# A Minibinder Against an Alteromonadales Phage-Related Protein

A phenylalanine on a strand of the target lay at the heart of this site, with the binder's third helix resting against it. The binder's first helix lay along a more polar helical surface nearby. The target was a phage-related protein from Alteromonadales, and the binder was an 82-residue minibinder.

Target sequence: MKKFKFINSQSKKEFLALPGTIQKRFSNDLNAICQNKEPFSKFKHLKDSVGIGAVELIENGRPAFRTIYVAKFADTVFILHSFTKTTNGVDKQAMDTAKKRYKLMKKEIK

Starting binder: SKKILSEHEMDNFLFDVTISRLKNGKTDEKAFKKLLRKLLKEYAKPELRPNYFSFFMNFFSELKDYDEEKRKEEEEKGGSSQ

Computed backbone of the complex, before any changes:
Amino acid sequence: MKKFKFINSQSKKEFLALPGTIQKRFSNDLNAICQNKEPFSKFKHLKDSVGIGAVELIENGRPAFRTIYVAKFADTVFILHSFTKTTNGVDKQAMDTAKKRYKLMKKEIK
Amino acid sequence: SKKILSEHEMDNFLFDVTISRLKNGKTDEKAFKKLLRKLLKEYAKPELRPNYFSFFMNFFSELKDYDEEKRKEEEEKGGSSQ
């Protein structure tokens, strides 16, 4: 069973700012991911926008919510970025944030 | 017989217990560990107990210092141009 870790204090703050019900759903997903199982929520690979092994958990609704994680490297699931999706299509600011933190993760695991 | 929770029910229950303790400043890991073992024995399917234990100990550990970390971050962010 893998451990999970927030990449920094900001990613931790973002996750805890999600509505409690969303935090619970993503927590259930993270529990499955740590067991090397698929998450229960819908998900999307972010290979091109964030990096290889980056995955977006999707909770659609009004508003919609997202959490981006990486489980491919090391014995750790890294939580990079949690956010509310307020627009249709690609959220460039969210992807740029996750990409910066993906680079931080890569430095930490070398 | 009748009190064994499903996987989702158990996850949700332990999430709520964990967050409630952290919000009330109950950050003692030994106390949380004892509580978690008791709840798992009473409510969880035996084959799932090791996974729940590992995950929620990890979850508690990651979040137990949130209020302290947030206070320190806010104090440093008093000049938050960095």
């Amino acid at each position: 069973m893998k451990k999970f870790k927030f990449i920094n204090s900001q990613s931790k703050k973002e996750f805890l700012a999600l509505p409690g019900t969303i935090q619970k759903r993503f927590s259930n997903d993270l529990n499955a991911i740590c067991q090397n199982k698929e998450p229960f929520s819908k998900f999307k690979h972010l290979k091109d926008s964030v990096g290889i092994g980056a995955v977006e958990l999707i909770e659609n609704g009004r508003p919609a919510f997202r959490t981006i994680y990486v489980a491919k490297f090391a014995d750790t699931v890294f939580i990079l970025h949690s956010f509310t999706k307020t627009t249709n299509g690609v959220d460039k600011q969210a992807m740029d944030t996750a990409k910066k933190r993906y680079k931080l993760m890569k430095k930490e695991i070398k | 017989s009748k009190k064994i929770l499903s996987e989702h029910e158990m996850d949700n229950f332990l999430f709520d217990v964990t967050i409630s303790r952290l919000k009330n400043g109950k950050t003692d890991e030994k106390a949380f560990k004892k509580l978690l073992r008791k709840l798992l024995k009473e409510y969880a399917k035996p084959e799932l107990r090791p996974n729940y234990f590992s995950f929620f100990m990890n979850f508690f550990s990651e979040l137990k210092d949130y209020d302290e970390e947030k206070r320190k971050e806010e104090e440093e962010k008093g000049g938050s141009s960095q």

All structures and outcomes here were computed predictions, assessed at the interface rather than measured. Each candidate carried one or more swaps in the binder and was compared with the best design so far, from which it was made.

## The third helix and the target's hydrophobic patch

We began with p.Asn12Trp + p.Phe55Tyr + p.Phe56Leu. Binder Asn12 touched target Lys24 and hydrogen-bonded to Asn28; binder Phe55 nestled against target Met1, Phe4, Leu30, Asn31 and Cys34; binder Phe56 grazed target Asn31. Predicted binding was far weaker. The binder could not be placed reliably, and no single swap could be blamed.

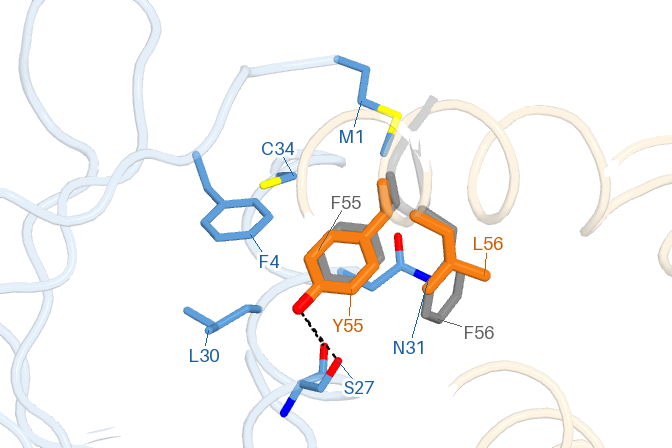
Swaps p.Phe55Tyr + p.Phe56Leu, old side chains gray and new ones orange, with target Met1, Phe4, Leu30, Asn31 and Cys34 in blue. These views use one predicted model apiece and draw its polar contacts as dashes; a bond that most other predictions lack is treated as absent in the text.

With p.Phe55Ile, only the ring facing target Phe4 and Leu30 changed. This was predicted to be severely damaging, and no dependable arrangement emerged. A shorter, branched side chain probably could not fill the patch, despite being hydrophobic.

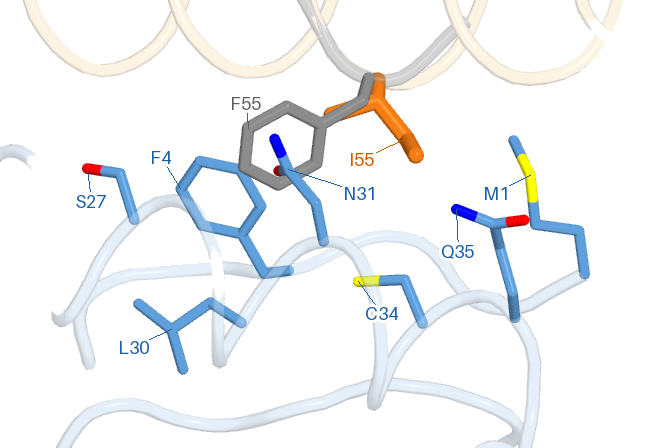
Swap p.Phe55Ile among target Met1, Phe4, Leu30, Asn31 and Cys34.

## The target's polar helix and strand edge

In p.Asp11Thr, the binder gave up an aspartate that touched target Asn28 and hydrogen-bonded to Asn31. Predicted binding was unchanged. Threonine touched and hydrogen-bonded to target Asn28, apparently an even trade.

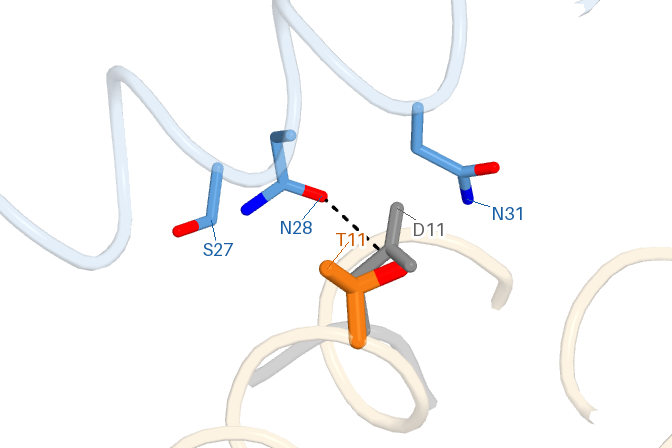
Swap p.Asp11Thr beside target Ser27, Asn28 and Asn31.

Next came p.Glu62Phe. The glutamate lay against target Lys5 and Phe6 and hydrogen-bonded to the Phe6 backbone, while its own backbone bonded to target Lys12. The modelled interface deteriorated sharply, leaving the binder's position uncertain. Phenylalanine's side chain cannot make that bond to the strand, a likely cause.

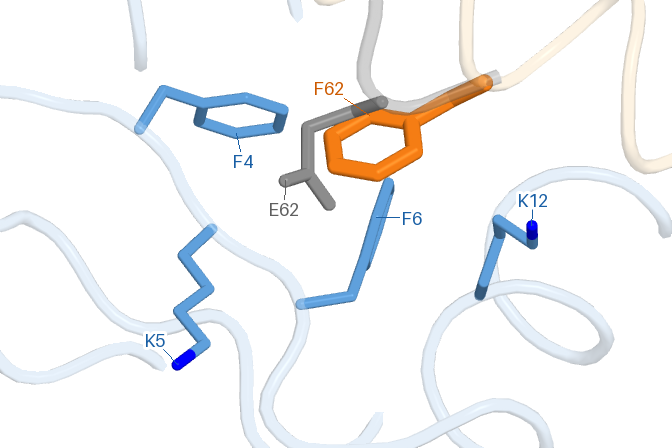
Swap p.Glu62Phe with target Phe4, Lys5, Phe6 and Lys12.

The swap p.Phe59Leu replaced a ring that leaned on target Phe4. Predicted binding was stronger, and this became the best design so far. Leucine touched the same residue, so the contacts alone did not explain the gain; perhaps the smaller side chain fitted more comfortably.

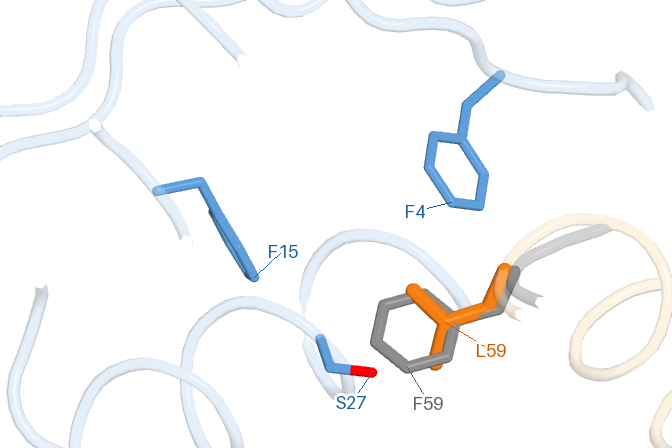
Swap p.Phe59Leu near target Phe4, Phe15 and Ser27.

## Along the target's helices

With p.Tyr66Phe, a ring lying across target Lys12, Lys13 and Leu16 shed its hydroxyl. The swap was predicted to be tolerated, but was not kept. Phenylalanine had the same neighbours, suggesting that the hydroxyl added little.

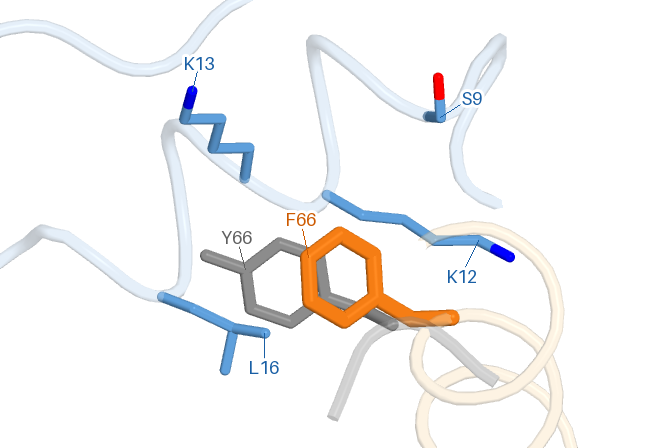
Swap p.Tyr66Phe against target Lys12, Lys13 and Leu16.

Then p.Asp11Thr returned, now alongside binder Leu59, again replacing the aspartate by target Asn28 and Asn31. The modelled interaction held steady. Threonine touched target Asn28 without a hydrogen bond. Binder Asn51 gained a bond to target Asn31 and binder Ser54 reached target Met1, while binder Phe55 left target Cys34; these shifts may have cancelled out.

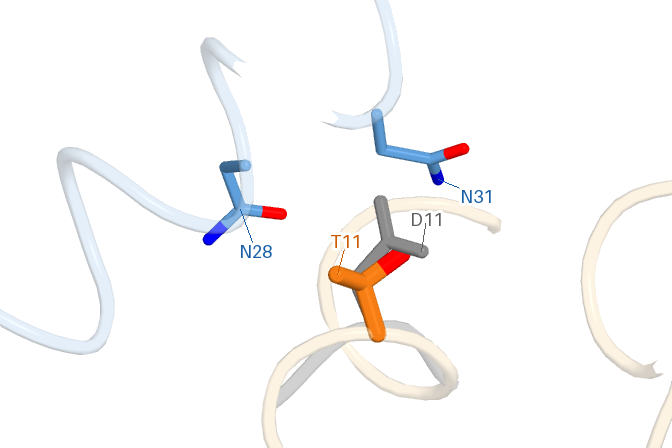
Swap p.Asp11Thr beside target Asn28 and Asn31.

The candidate p.Phe15Gln changed a binder ring that covered target Gln23, Lys24 and Ser27. Predicted binding was greatly reduced. Glutamine kept target Lys24 and Ser27, hydrogen-bonding to the serine, but lost Gln23. Binder Asp11 and Asn12 lost their hydrogen bonds to the target, and binder Phe55 parted from target Cys34. The broad ring had probably helped seat the first helix.

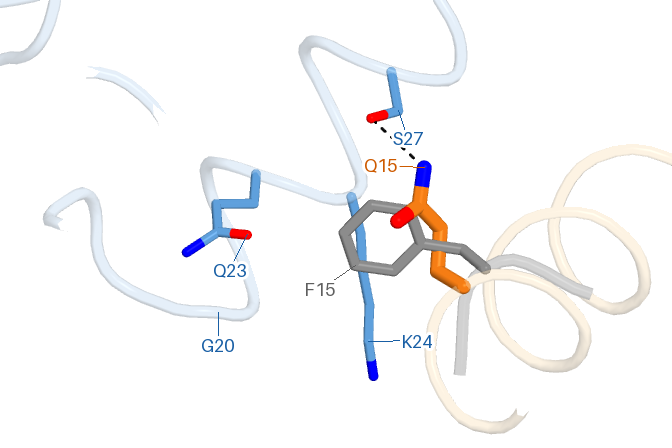
Swap p.Phe15Gln over target Gln23, Lys24 and Ser27.

In p.Asp11Val, valine replaced the aspartate that touched target Asn28 and bonded to Asn31. The modelled interface improved, and the swap was carried forward. Valine rested on target Ser27 and Asn28. Binder Glu7 now hydrogen-bonded to target Asn31, binder His8 reached target Asn28, and binder Phe15 met the target's own Phe15. Since similarly shaped threonine had brought no gain, a methyl in place of its hydroxyl plausibly allowed snugger packing.

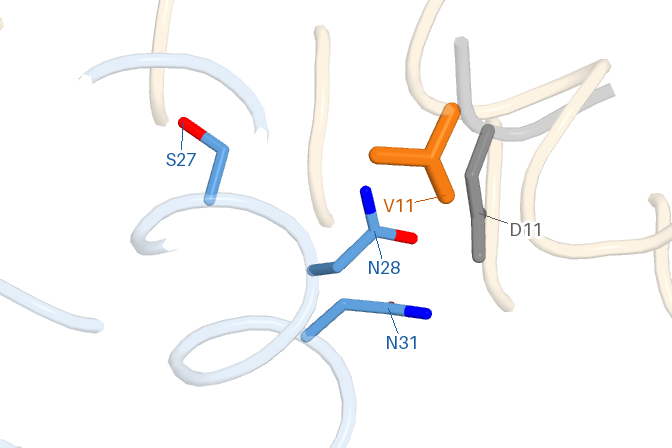
Swap p.Asp11Val beside target Ser27, Asn28 and Asn31.

## The middle of the third helix

Next was p.Phe55Leu + p.Leu59Met + p.Glu62Lys. Binder Phe55 occupied the patch around target Phe4 and Leu30, binder Leu59 touched target Phe4, and binder Glu62 bonded to the backbone of target Phe6. The modelled interaction became far weaker, with no trustworthy placement. Losing the ring or the carboxylate could have been responsible, but the swaps were not separated.

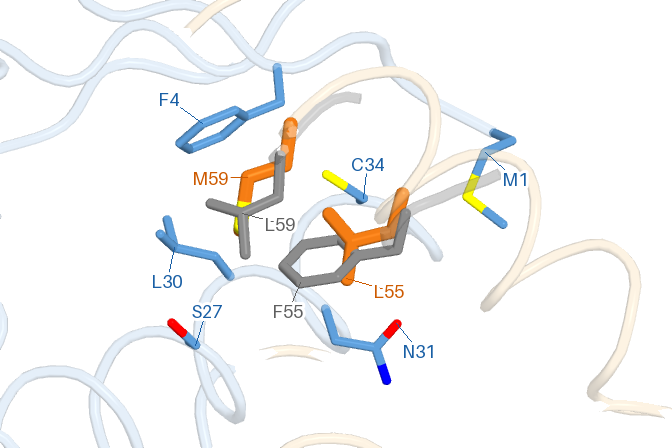
Swaps p.Phe55Leu + p.Leu59Met among target Met1, Phe4, Ser27, Leu30 and Asn31.

The swap p.Asn58Leu replaced an amide that touched target Lys3 and Phe4 and hydrogen-bonded to the Phe4 backbone. Predicted binding was reduced. Leucine kept both neighbours but lost the bond, and binder Asn51 lost its bond to target Asn31. Packing alone apparently could not satisfy the strand's polar backbone.

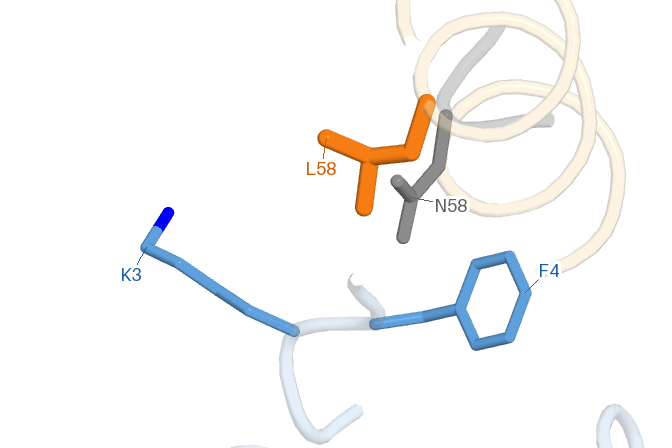
Swap p.Asn58Leu next to target Lys3 and Phe4.

## The rim and the surrounding surface

With p.His8Pro, the binder exchanged a histidine that touched target Asn28 and Phe40. Predicted binding was essentially unchanged, and histidine stayed. Proline only brushed target Asn28, so the histidine's contacts seemed dispensable.

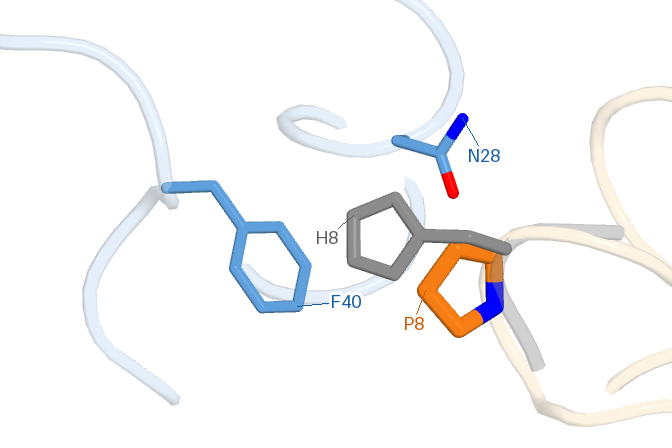
Swap p.His8Pro near target Asn28 and Phe40.

In p.Asp16Ser, the outgoing aspartate lay against target Lys24 and formed a salt bridge with it. The swap was predicted to be tolerated, without gain. Serine hydrogen-bonded to the same lysine, which may have compensated.

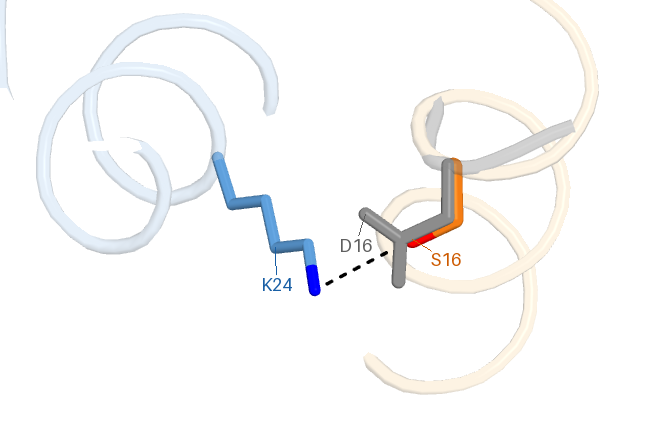
Swap p.Asp16Ser facing target Lys24.

The candidate p.Tyr66Asp put an acid in place of the ring across target Lys12, Lys13 and Leu16. The modelled interaction stayed about level, and tyrosine remained. Aspartate formed a salt bridge with target Lys12, perhaps offsetting the lost packing.

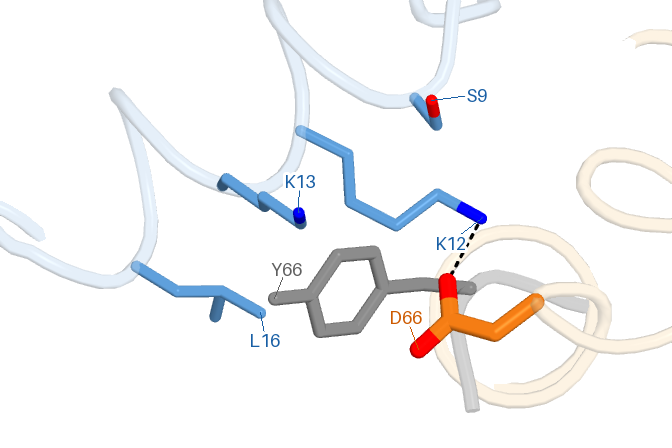
Swap p.Tyr66Asp with target Lys12, Lys13 and Leu16.

Then came p.His8Pro + p.Asp67Phe + p.Ser80Lys. Binder His8 touched target Asn28 and Phe40, while binder Asp67 and Ser80 had no consistent target partner. The combination was predicted to be advantageous and was carried forward whole. Binder Phe67 settled on target Leu16, binder Pro8 skimmed target Asn28, and binder Lys80 made no lasting contact; binder Tyr66 lost target Lys12. Covering the leucine was a plausible explanation, though no candidate isolated it.

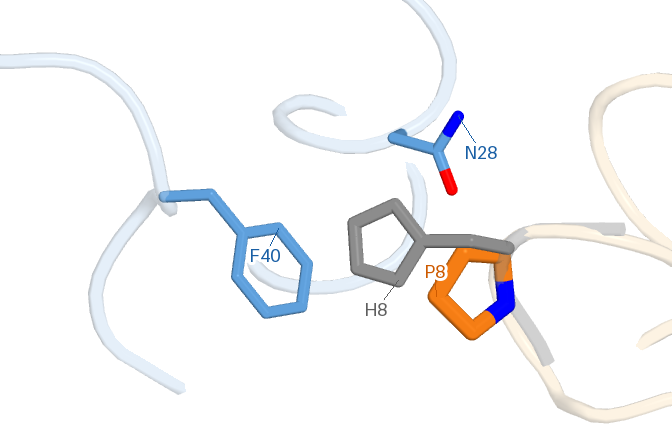
Swap p.His8Pro with target Asn28 and Phe40.

On the binder's second helix, p.Lys41Glu reversed the charge of a residue with no regular target contact. Predicted binding was unchanged. Glutamate found no partner either, presumably lying too far away.

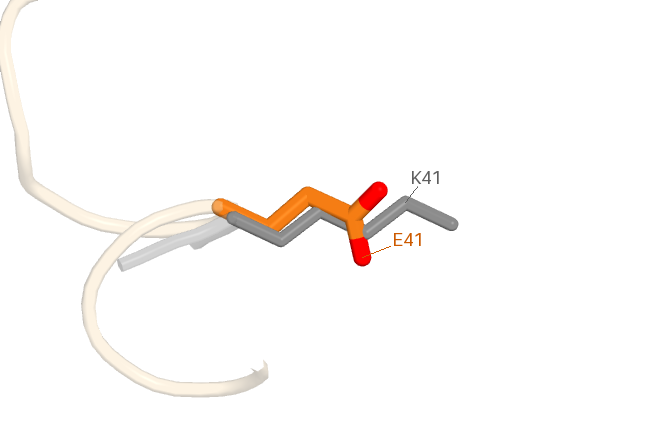
Swap p.Lys41Glu, with no target residue near enough to show.

The swap p.Pro8His reverted the proline that skimmed target Asn28. The modelled interface fared about the same, so proline stayed. Histidine regained target Asn28 and Phe40, while binder Glu7 lost a bond to target Gln35 and binder Val11 lost touch with target Asn31. Proline therefore seemed unlikely to have driven the earlier combined gain.

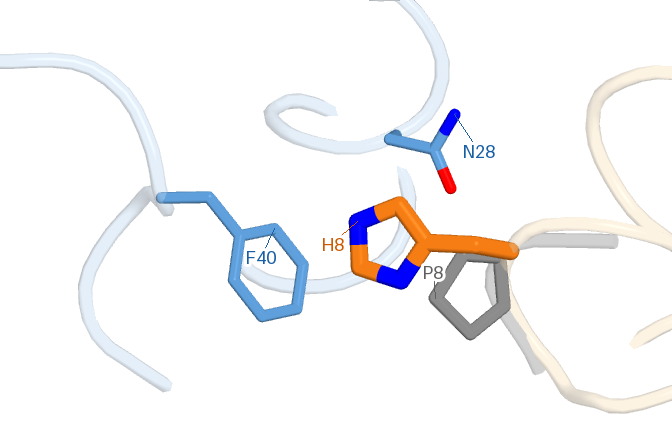
Swap p.Pro8His near target Asn28 and Phe40.

## From the polar helix across to the strand

In p.Phe15Tyr + p.Gly78Glu + p.Gly79Glu, the original ring touched target Phe15, Gln23, Lys24 and Ser27, while the loop glycines had no stable target contacts. The set was predicted to be tolerated, but was not adopted. Tyrosine kept those neighbours and hydrogen-bonded to target Gln23, and the glutamates remained unengaged. The ring itself appeared to be what counted.

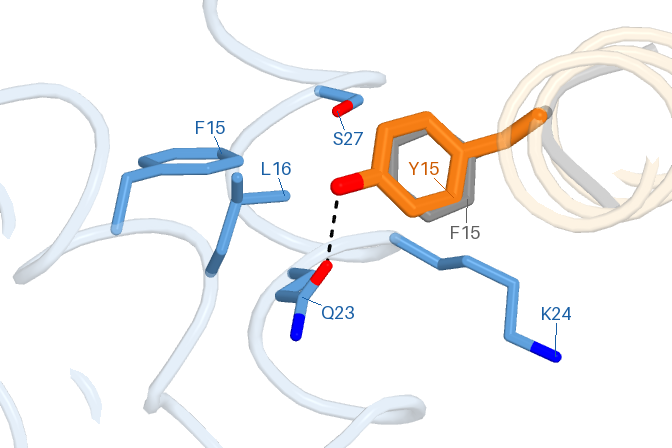
Swap p.Phe15Tyr among target Phe15, Gln23, Lys24 and Ser27.

With p.Glu62Trp, we returned to the glutamate that touched target Lys5 and Phe6 and bonded to the Phe6 backbone. Predicted binding was weaker. Tryptophan kept those neighbours and the main-chain bond to target Lys12, but bonded to the backbone of target Phe4 instead of Phe6, and binder Phe15 lost target Phe15. That substitute bond might explain why tryptophan cost less than phenylalanine had.

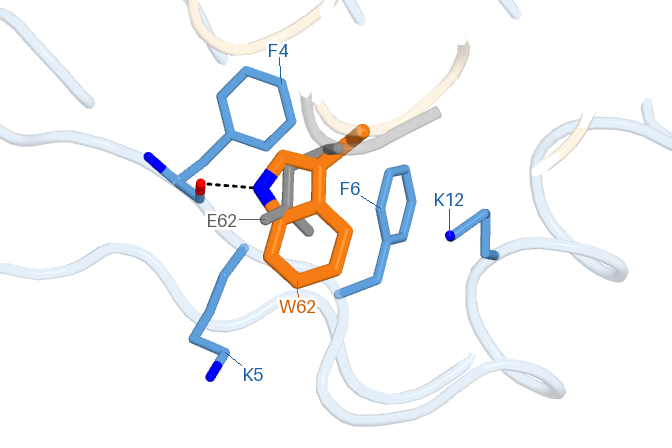
Swap p.Glu62Trp with target Phe4, Lys5, Phe6 and Lys12.

## The whole interface

The best design overall carried p.His8Pro + p.Asp11Val + p.Phe59Leu + p.Asp67Phe + p.Ser80Lys. Its predicted binding was far stronger than the starting binder's, and its interface was modelled with confidence.

Final binder: SKKILSEPEMVNFLFDVTISRLKNGKTDEKAFKKLLRKLLKEYAKPELRPNYFSFFMNLFSELKDYFEEKRKEEEEKGGKSQ

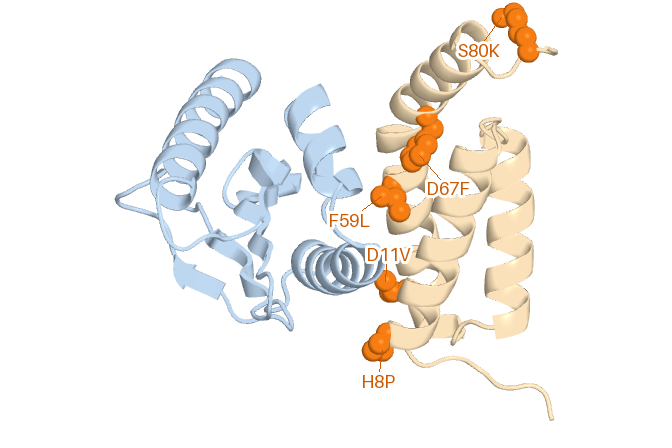
The final complex, target pale blue and binder pale orange, with side chains that differ from the start as orange spheres.

So what did this target want? The predictions favored aromatic rings at binder positions 55 and 15: phenylalanine on the patch around target Phe4 and Leu30, and phenylalanine or tyrosine over target Gln23, Lys24 and Ser27. Along the target's strand, they favored polar partners for the backbone, namely binder Asn58 and Glu62. Compact hydrophobic side chains suited binder positions 11 and 59, as valine and leucine respectively, and binder Phe67 possibly helped by covering target Leu16.

Binder positions 8, 16 and 66 accepted the alternatives tried. The predictions argued against trading the ring at 55 for isoleucine or the ring at 15 for glutamine, and against putting hydrophobic side chains at 58 or 62, where the target's backbone offered hydrogen bonds.